The starting design was an antibody Fv modelled against a DUF433 domain-containing protein from a Poribacteria bacterium. Its heavy chain (HC) lay along the target's lysine-rich N-terminal segment, while its light chain (LC) reached from that segment across a neighbouring helical surface. Structures and binding changes alike were computed predictions, not laboratory measurements.

Target sequence: MKKSMNKVNKMPKRTYKRVNLGKYIVADPYICHGKPTFKGTRKMVHCLIEAFESGFSIDELVDEAELPRAAIVEAIELAAKAVKKYYSVPYPKPKPIEEVIKEEAASSGGVTAGDKG

Starting design: VH: DVQLQESGPSLVKPSQTLSLTCSVTGDLIESDDWSWIRKFPGNRLEYMGYVDDDGITYYNPSLKSRISITRDTSKNQYYLDLNSVTTEDTATYYCANLNEFYWGQGTLVTVSA VL: DIVLTQSPATLSVTPGNSVSLSCRASQSVDNDLHWYQQKSHESPRLLIKYALVRGSGIPSRFRGRGRGTRFRLSINSVETEDFGMYFCQQSYRQPITFGGGTKLEIK

Modelled complex:
């Protein structure tokens, strides 16, 4: 789990707002440079995700990081959503069913395409 | 790729000011906190202080008012000044980002008459 | 200041064997404890961050454990390139402090 260095007497950054990301997870601009953390801690969510790559199981992380199992599950769910949302690429949309039917009728006398991509 | 490189004189006389530059490439210094650390002969490491993303500084109380850390965002550099040095300030000086764990190569500064 | 006490000061090991290095903090540092390797004339190399997480490119034979005041770095099947100095560092409270180091050397 990754944290910013603890800073003495740092002035709050103006105009930034705390964002609630779930039951256990928050992005607070005054904690860890606004990186998502577990509420009430400075334990960064991405650092906990990295701990899986280092060979830790969920049960080990419950003990080692002192986090509820549900918090770790929420972190995994958040990461999965971010991967889908942030890294998806444009894809060709399936043709409207009317276009498919029209194309099939023109080329083969009415044979219907049944697949939607 | 973030890289940090220390530069400055390798020899400083007692009572003078030790002045070092850290040049940062691959990241903007106004986007994070940047530190100075030194390693004495005998392998003891001492944290000296930082300048943060807003230009605010923290100094280790062990250095009292002898230390100054400044930055120049237009050059993407930050600086260490250590006043009134003695031979006990002989060390290898590192610039570092301790949030992302980037370290410079280090530069040996010897304080000697 | 938070004092980090590393033990042993020197650890002699035959390559292929496993070792465990200790770092004890004078007060709780939660998980804010990091491990570095430093060889002669090099900068510190991050091994483990936040007690548990291997740094980028660090072999899986390095593992960190602990929280609070007691931390360990394990090296399974020590290789000849692993010999050198090992330091722990806390980032829980300013000033940041480092341990006195453990020298890992060939037996």
């Amino acid at each position: 789990m990754k944290k910013s260095m603890n800073k003495v007497n740092k002035m709050p950054k103006r105009t930034y707002k705390r964002v609630n990301l779930g039951k256990y997870i928050v992005a607070d601009p005054y904690i860890c440079h606004g990186k998502p953390t577990f509420k009430g801690t400075r334990k960064m969510v991405h650092c906990l995700i990295e701990a899986f790559e280092s060979g830790f199981s969920i049960d080990e992380l419950v003990d080692e990081a002192e986090l509820p199992r549900a918090a770790i599950v929420e972190a995994i769910e958040l990461a999965a959503k971010a991967v889908k949302k942030y890294y998806s690429v444009p894809y060709p949309k399936p043709k409207p069913i009317e276009e498919v039917i029209k194309e099939e009728a023109a080329s083969s006398g009415g044979v219907t395409a049944g697949d939607k991509g | 790729d973030v890289q940090l490189q220390e530069s400055g004189p390798s020899l400083v006389k007692p009572s003078q000011t030790l002045s070092l530059t850290c040049s940062v490439t691959g990241d903007l210094i106004e986007s994070d906190d940047w530190s100075w650390i030194r390693k004495f002969p005998g392998n003891r490491l001492e944290y000296m202080g930082y300048v943060d993303d807003d230009g605010i500084t923290y100094y280790n109380p062990s250095l009292k008012s002898r230390i100054s850390i400044t930055r120049d965002t237009s050059k993407n550099q930050y600086y260490l000044d250590l006043n009134s040095v003695t031979t006990e300030d002989t060390a290898t000086y590192y610039c570092a980002n301790l949030n992302e764990f980037y370290w410079g190569q280090g530069t040996l500064v010897t304080v000697s008459a | 200041d938070i004092v980090l006490t590393q033990s042993p000061a020197t650890l002699s090991v035959t390559p292929g064997n496993s070792v465990s290095l200790s770092c004890r903090a004078s007060q709780s540092v939660d998980n804010d404890l990091h491990w570095y390797q430093q060889k002669s004339h090099e900068s510190p190399r991050l091994l483990i961050k936040y007690a548990l997480v291997r740094g980028s490119g660090i072999p899986s034979r390095f593992r960190g454990r602990g929280r609070g005041t007691r931390f360990r770095l394990s090296i399974n099947s020590v290789e000849t390139e692993d010999f050198g100095m090992y330091f722990c560092q806390q980032s829980y409270r300013q000033p940041i402090t480092f341990g006195g180091g453990t020298k890992l050397e060939i037996k």

Numbering is sequential along each chain. Binder residues carry the prefix HC or LC, and residues without one belong to the target.

HC Asp33, HC Asp52, HC Asp53 and HC Glu100 formed salt bridges with Lys7, Lys10, Lys13 and Lys2, respectively, and side chains from both chains gathered around Met5. The second complementarity-determining loop of the light chain, CDR-L2, lay across the surface running from Met44 to Glu64. Around it, LC Asp30 paired with Lys43, LC Lys49 with Glu50, and LC Arg67 with Asp63 and Glu66.

The first mutant combined HC N99H in CDR-H3 with LC Y50D in CDR-L2, and its predicted association with the target deteriorated sharply. HC Asn99 had touched Ser4 and hydrogen-bonded to the Met5 backbone. LC Tyr50 had lain against the first three target residues, Met44 and Cys47, with a hydrogen bond to the Lys3 backbone. The mutant could not be placed reliably. A small carboxylate was probably a poor substitute for a ring beside two sulfur-containing side chains, although either mutation could have been responsible.

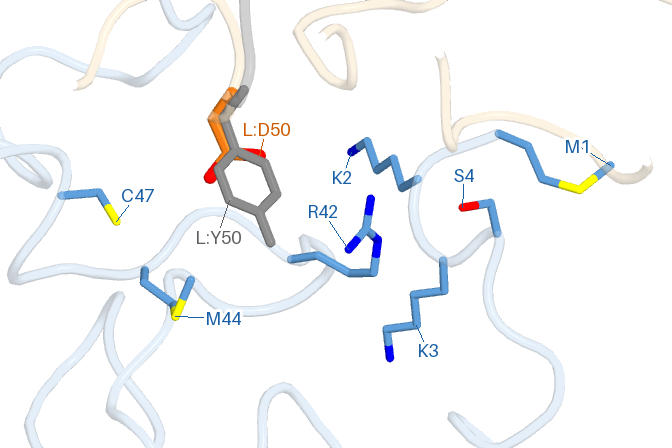
LC Y50D near Met1, Lys2, Lys3, Met44 and Cys47, with the old side chain in gray, the new one in orange and target residues in blue. These views use one predicted model apiece and draw its polar contacts as dashes; the text goes by what most predictions agree on, which may be fewer bonds.

Applied to the starting design, HC D53Y in CDR-H2 together with HC N99R was predicted to favor binding. HC Asp53 gave up its salt bridge to Lys13, and HC Asn99 its contacts with Ser4 and Met5. Both new side chains settled against His33, and the arginine also hydrogen-bonded to it, despite the nearby positive charge of Lys35. The binder shifted, separating HC Asp33 and HC Tyr50 from Met5, and HC Glu100 from Lys2. Aromatic and guanidinium groups both pack well against histidine, which may have outweighed these losses. The pair was carried forward.

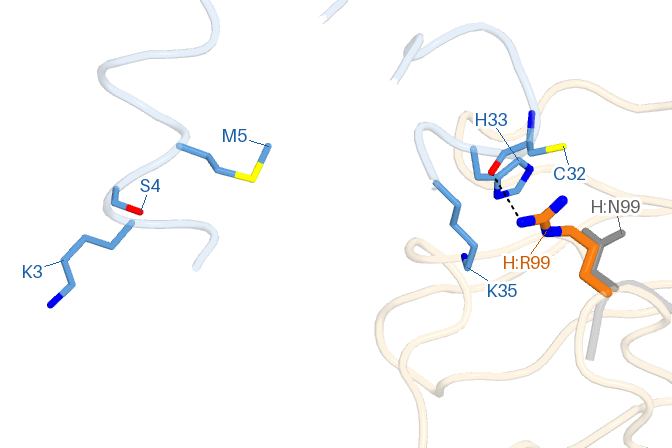
HC N99R, shown with Ser4, Met5, His33 and Lys35.

When LC D30W in CDR-L1 and LC V53Y in CDR-L2 were introduced, the computed verdict was severe impairment. LC Asp30 had paired with Lys43, though close to the like charge of Glu66, and LC Val53 had fitted against Glu50 and Ala51. No dependable model of the complex emerged. The loss of the salt bridge, crowding against the helix, or both could have accounted for this.

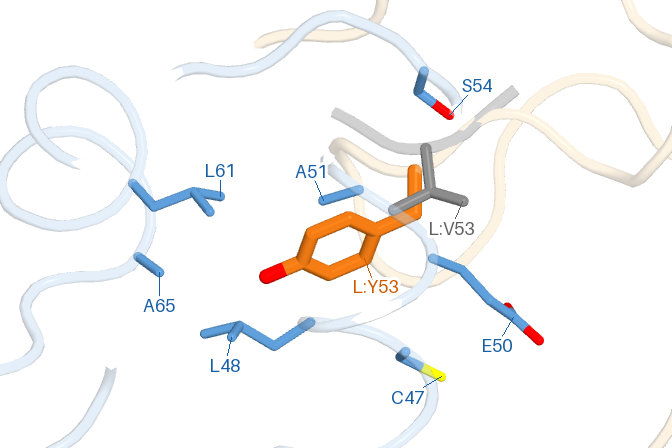
LC V53Y, shown with Cys47, Glu50, Ala51 and Ser54.

The binder with LC D32E in CDR-L1 was a stronger predicted hit than the best design so far. LC Asp32, originally paired with Lys3, by now had no steady partner, whereas the glutamate formed a salt bridge with Arg42. One extra methylene apparently brought the same charge within reach. Next door, LC Asn31 gained packing against Lys43 and lost its hydrogen bond to the Glu64 backbone. The mutation was kept.

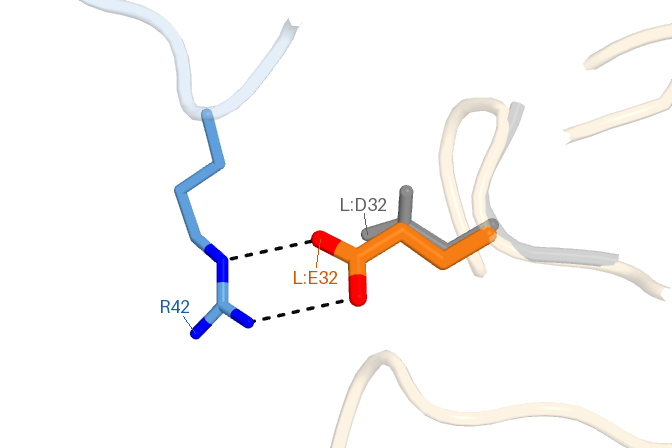
LC D32E, shown with Arg42.

With LC R54I in CDR-L2, the modelled association seemed to deteriorate. The arginine side chain had hydrogen-bonded to the backbone of Glu53 and Ser54. Isoleucine preserved the main-chain hydrogen bond and the packing at Ser54, but its side chain had no donor to offer, which was a plausible source of the decline. LC Arg63 also lost contact with Phe56.

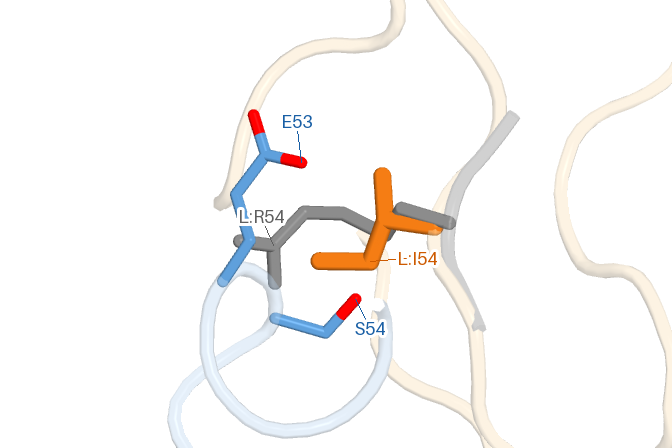
LC R54I, shown with Glu53 and Ser54.

Applied to the best design so far, HC D54I in CDR-H2 was predicted to be binding-neutral. The aspartate had only grazed Arg14, and the isoleucine found no lasting contact. Charge seemed to matter little at this edge of the interface, and the mutation was not retained.

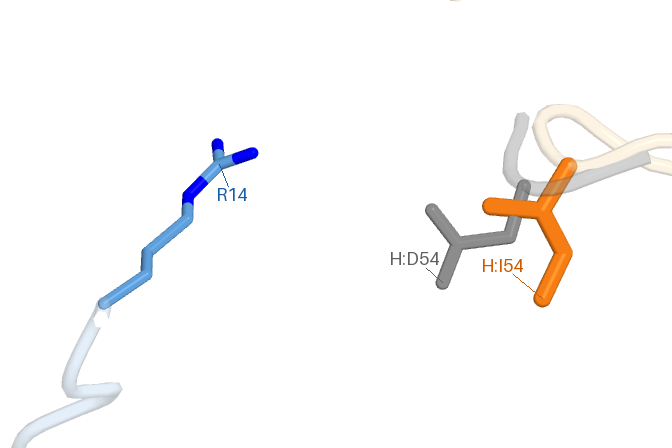
HC D54I, shown with Arg14.

When LC S91L and LC Y92A were introduced into CDR-L3, the predicted verdict for binding was impairment. Both original residues had brushed Arg42, and neither replacement held any target contact. HC Arg99 no longer sat near Lys35, but any relief of repulsion did not compensate. Such faint contacts explained the result poorly; the pair may also have helped shape the loop.

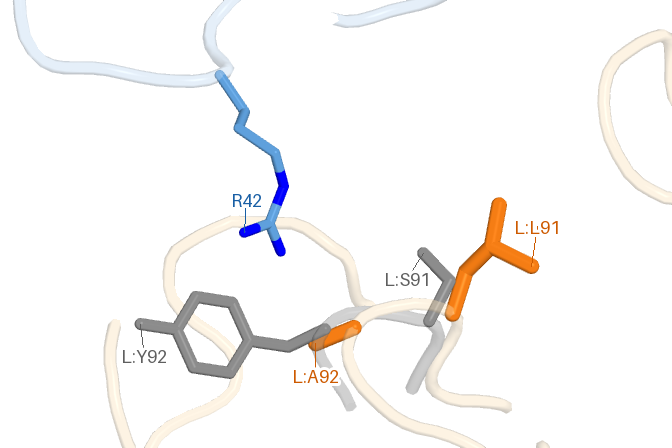
LC S91L and LC Y92A, shown with Arg42.

The binder with LC V53P was computed to be a hit comparable to the best design so far. Proline kept the valine's contacts with Glu50 and Ala51 and added Cys47, while LC Arg54 lost its hydrogen bond to the Glu53 backbone. A compact nonpolar residue seemed sufficient against this helix, and valine stayed in place.

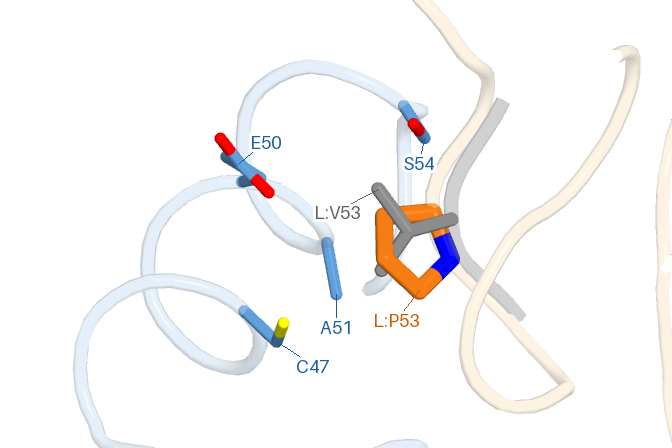
LC V53P, shown with Cys47, Glu50, Ala51 and Ser54.

With LC L52S in CDR-L2, the predicted association deteriorated greatly. The leucine had rested against Phe56 and Glu64, and with serine the binder had no well-defined position on the target. A short hydroxyl side chain presumably could not replace the nonpolar surface that leucine presented to the phenyl ring and the glutamate's methylenes.

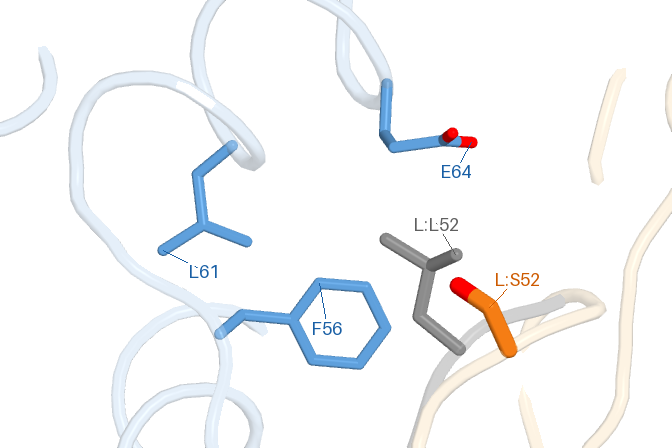
LC L52S, shown with Phe56, Leu61 and Glu64.

Applied at the same position, LC L52A strongly disfavored binding in the prediction, and the placement was again uncertain. Since alanine is nonpolar, serine's polarity was unlikely to be the whole explanation. The two mutants together suggested that the site at Phe56 and Glu64 needed the bulk and reach of leucine.

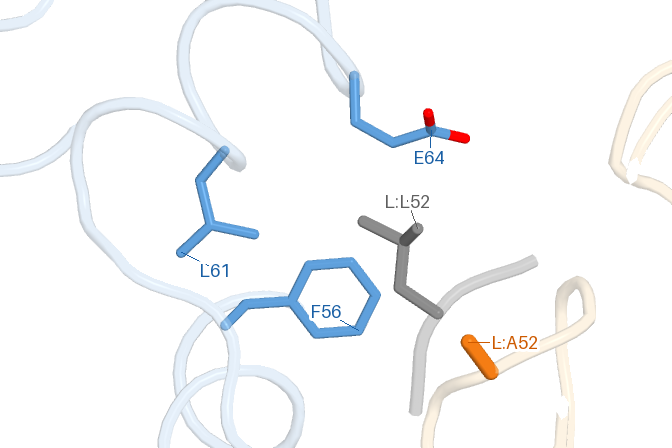
LC L52A, shown with Phe56, Leu61 and Glu64.

When HC D54Y was introduced, the computed verdict was essentially no change, and the aspartate was retained. A glancing contact with Arg14 gave way to an equally slight one with Tyr16, again suggesting a tolerant position. LC Arg63 lost its contact with Phe56 here too, so that loss alone probably did not explain the earlier decline with LC R54I.

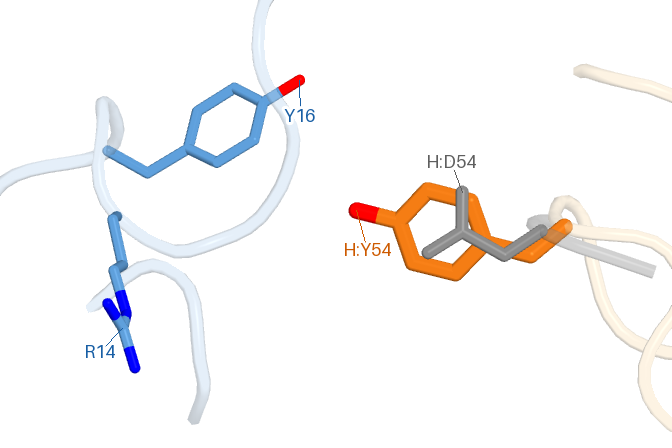
HC D54Y, shown with Arg14 and Tyr16.

The binder with LC N31E and LC R54Q was a far weaker predicted hit than the best design so far. LC Asn31 had leaned on Lys43, and LC Arg54 had held the backbone of Glu53 and Ser54. The mutant gave no trustworthy arrangement from which to read new contacts. Glutamine may have been too short to replace arginine, and the added carboxylate may have been repelled by Glu64 and Glu66, but the two effects could not be separated.

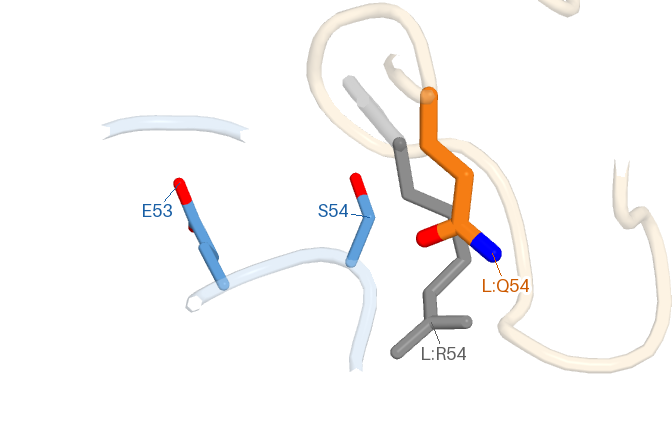
LC R54Q, shown with Glu53 and Ser54.

With HC Y53I, the modelled association seemed to hold. The tyrosine had packed against His33, whereas isoleucine only skimmed Lys3. The ring therefore appeared dispensable in this setting, hinting that the earlier paired gain owed more to HC Arg99 or to removal of the aspartate. Tyrosine was nevertheless left in place.

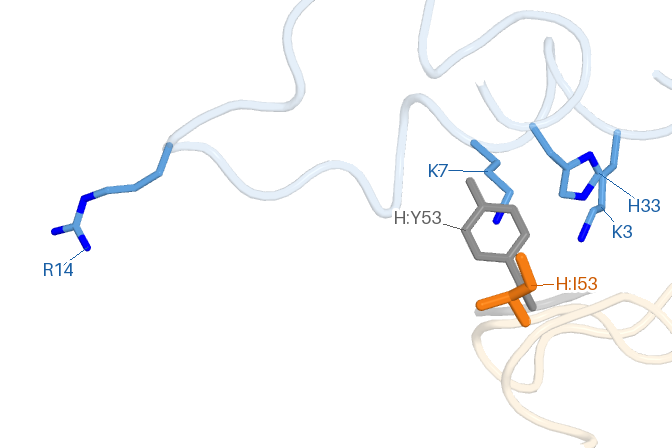
HC Y53I, shown with Lys3, Lys7, Arg14 and His33.

Applied together in CDR-L3, LC Y92W and LC Q94E were predicted to favor binding. Where tyrosine had scarcely reached Arg42, tryptophan packed against it and added a hydrogen bond from its own backbone. LC Gln94 had lacked a steady partner, while the glutamate lay against Lys2, though without a salt bridge. A broad indole suits arginine, and an acid suits a lysine-rich segment, so either could have contributed. Both were carried forward.

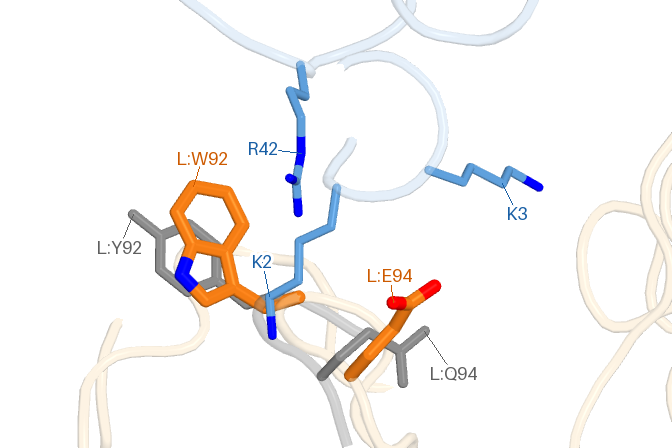
LC Y92W and LC Q94E, shown with Lys2, Lys3 and Arg42.

When LC N31G and LC Y50T were introduced, the predicted verdict was impairment. Glycine lost the asparagine's packing against Lys43. Threonine made only marginal contact with Cys47, where tyrosine had covered both Met44 and Cys47, and the binder shifted on the target. Reduced packing was the likely cause, though its division between the two mutations remained unknown.

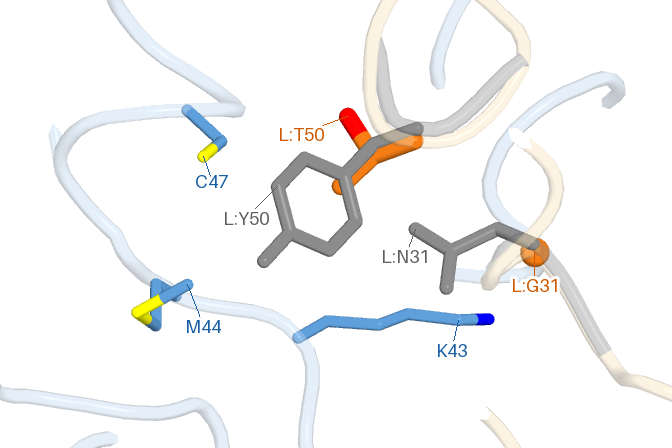
LC N31G and LC Y50T, shown with Lys43, Met44 and Cys47.

The best design overall carried HC D53Y, HC N99R, LC D32E, LC Y92W and LC Q94E. Its predicted binding was far better than that of the starting design, and its interface was modelled with confidence.

Final design: VH: DVQLQESGPSLVKPSQTLSLTCSVTGDLIESDDWSWIRKFPGNRLEYMGYVDYDGITYYNPSLKSRISITRDTSKNQYYLDLNSVTTEDTATYYCANLREFYWGQGTLVTVSA VL: DIVLTQSPATLSVTPGNSVSLSCRASQSVDNELHWYQQKSHESPRLLIKYALVRGSGIPSRFRGRGRGTRFRLSINSVETEDFGMYFCQQSWREPITFGGGTKLEIK

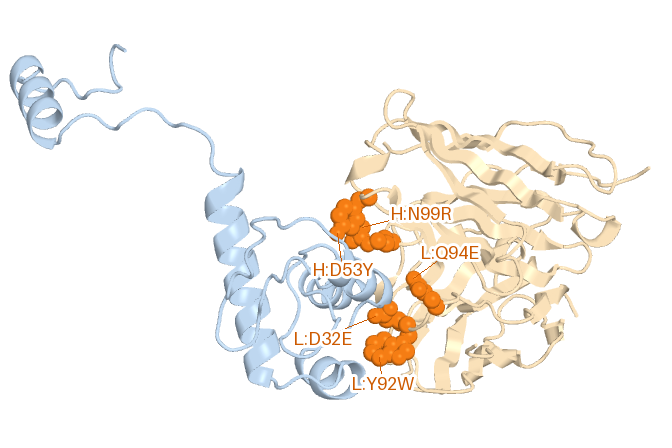
The whole final complex, with the target in pale blue, the binder in pale orange and the side chains that differ from the start as orange spheres.

Against this target, the predictions favored a closely fitted CDR-L2: leucine at LC 52 against Phe56 and Glu64, a compact nonpolar residue at LC 53 against Glu50 and Ala51, and a long hydrogen-bond donor at LC 54 for the backbone around Ser54. Tyrosine at LC 50 also appeared to be preferred over Met44 and Cys47, although it was changed only in double mutants. Complementary charges surrounded this patch, with an acid at LC 30 for Lys43, the longer glutamate at LC 32 for Arg42, and basic residues at LC 49 and LC 67, never varied, for Glu50 and for Asp63 and Glu66.

Paired mutations further supported tryptophan at LC 92 against Arg42 with glutamate at LC 94 near Lys2, and arginine at HC 99 against His33 with tyrosine or isoleucine at HC 53. HC 54 tolerated both replacements without gain. The clearest change to avoid was shortening LC Leu52, followed by removing the side-chain donors of LC Arg54. With less certainty about the individual mutations, the predictions also argued against large aromatics at LC 30 and LC 53, small residues at LC 50 and LC 92, leucine at LC 91, and glutamate or glycine at LC 31.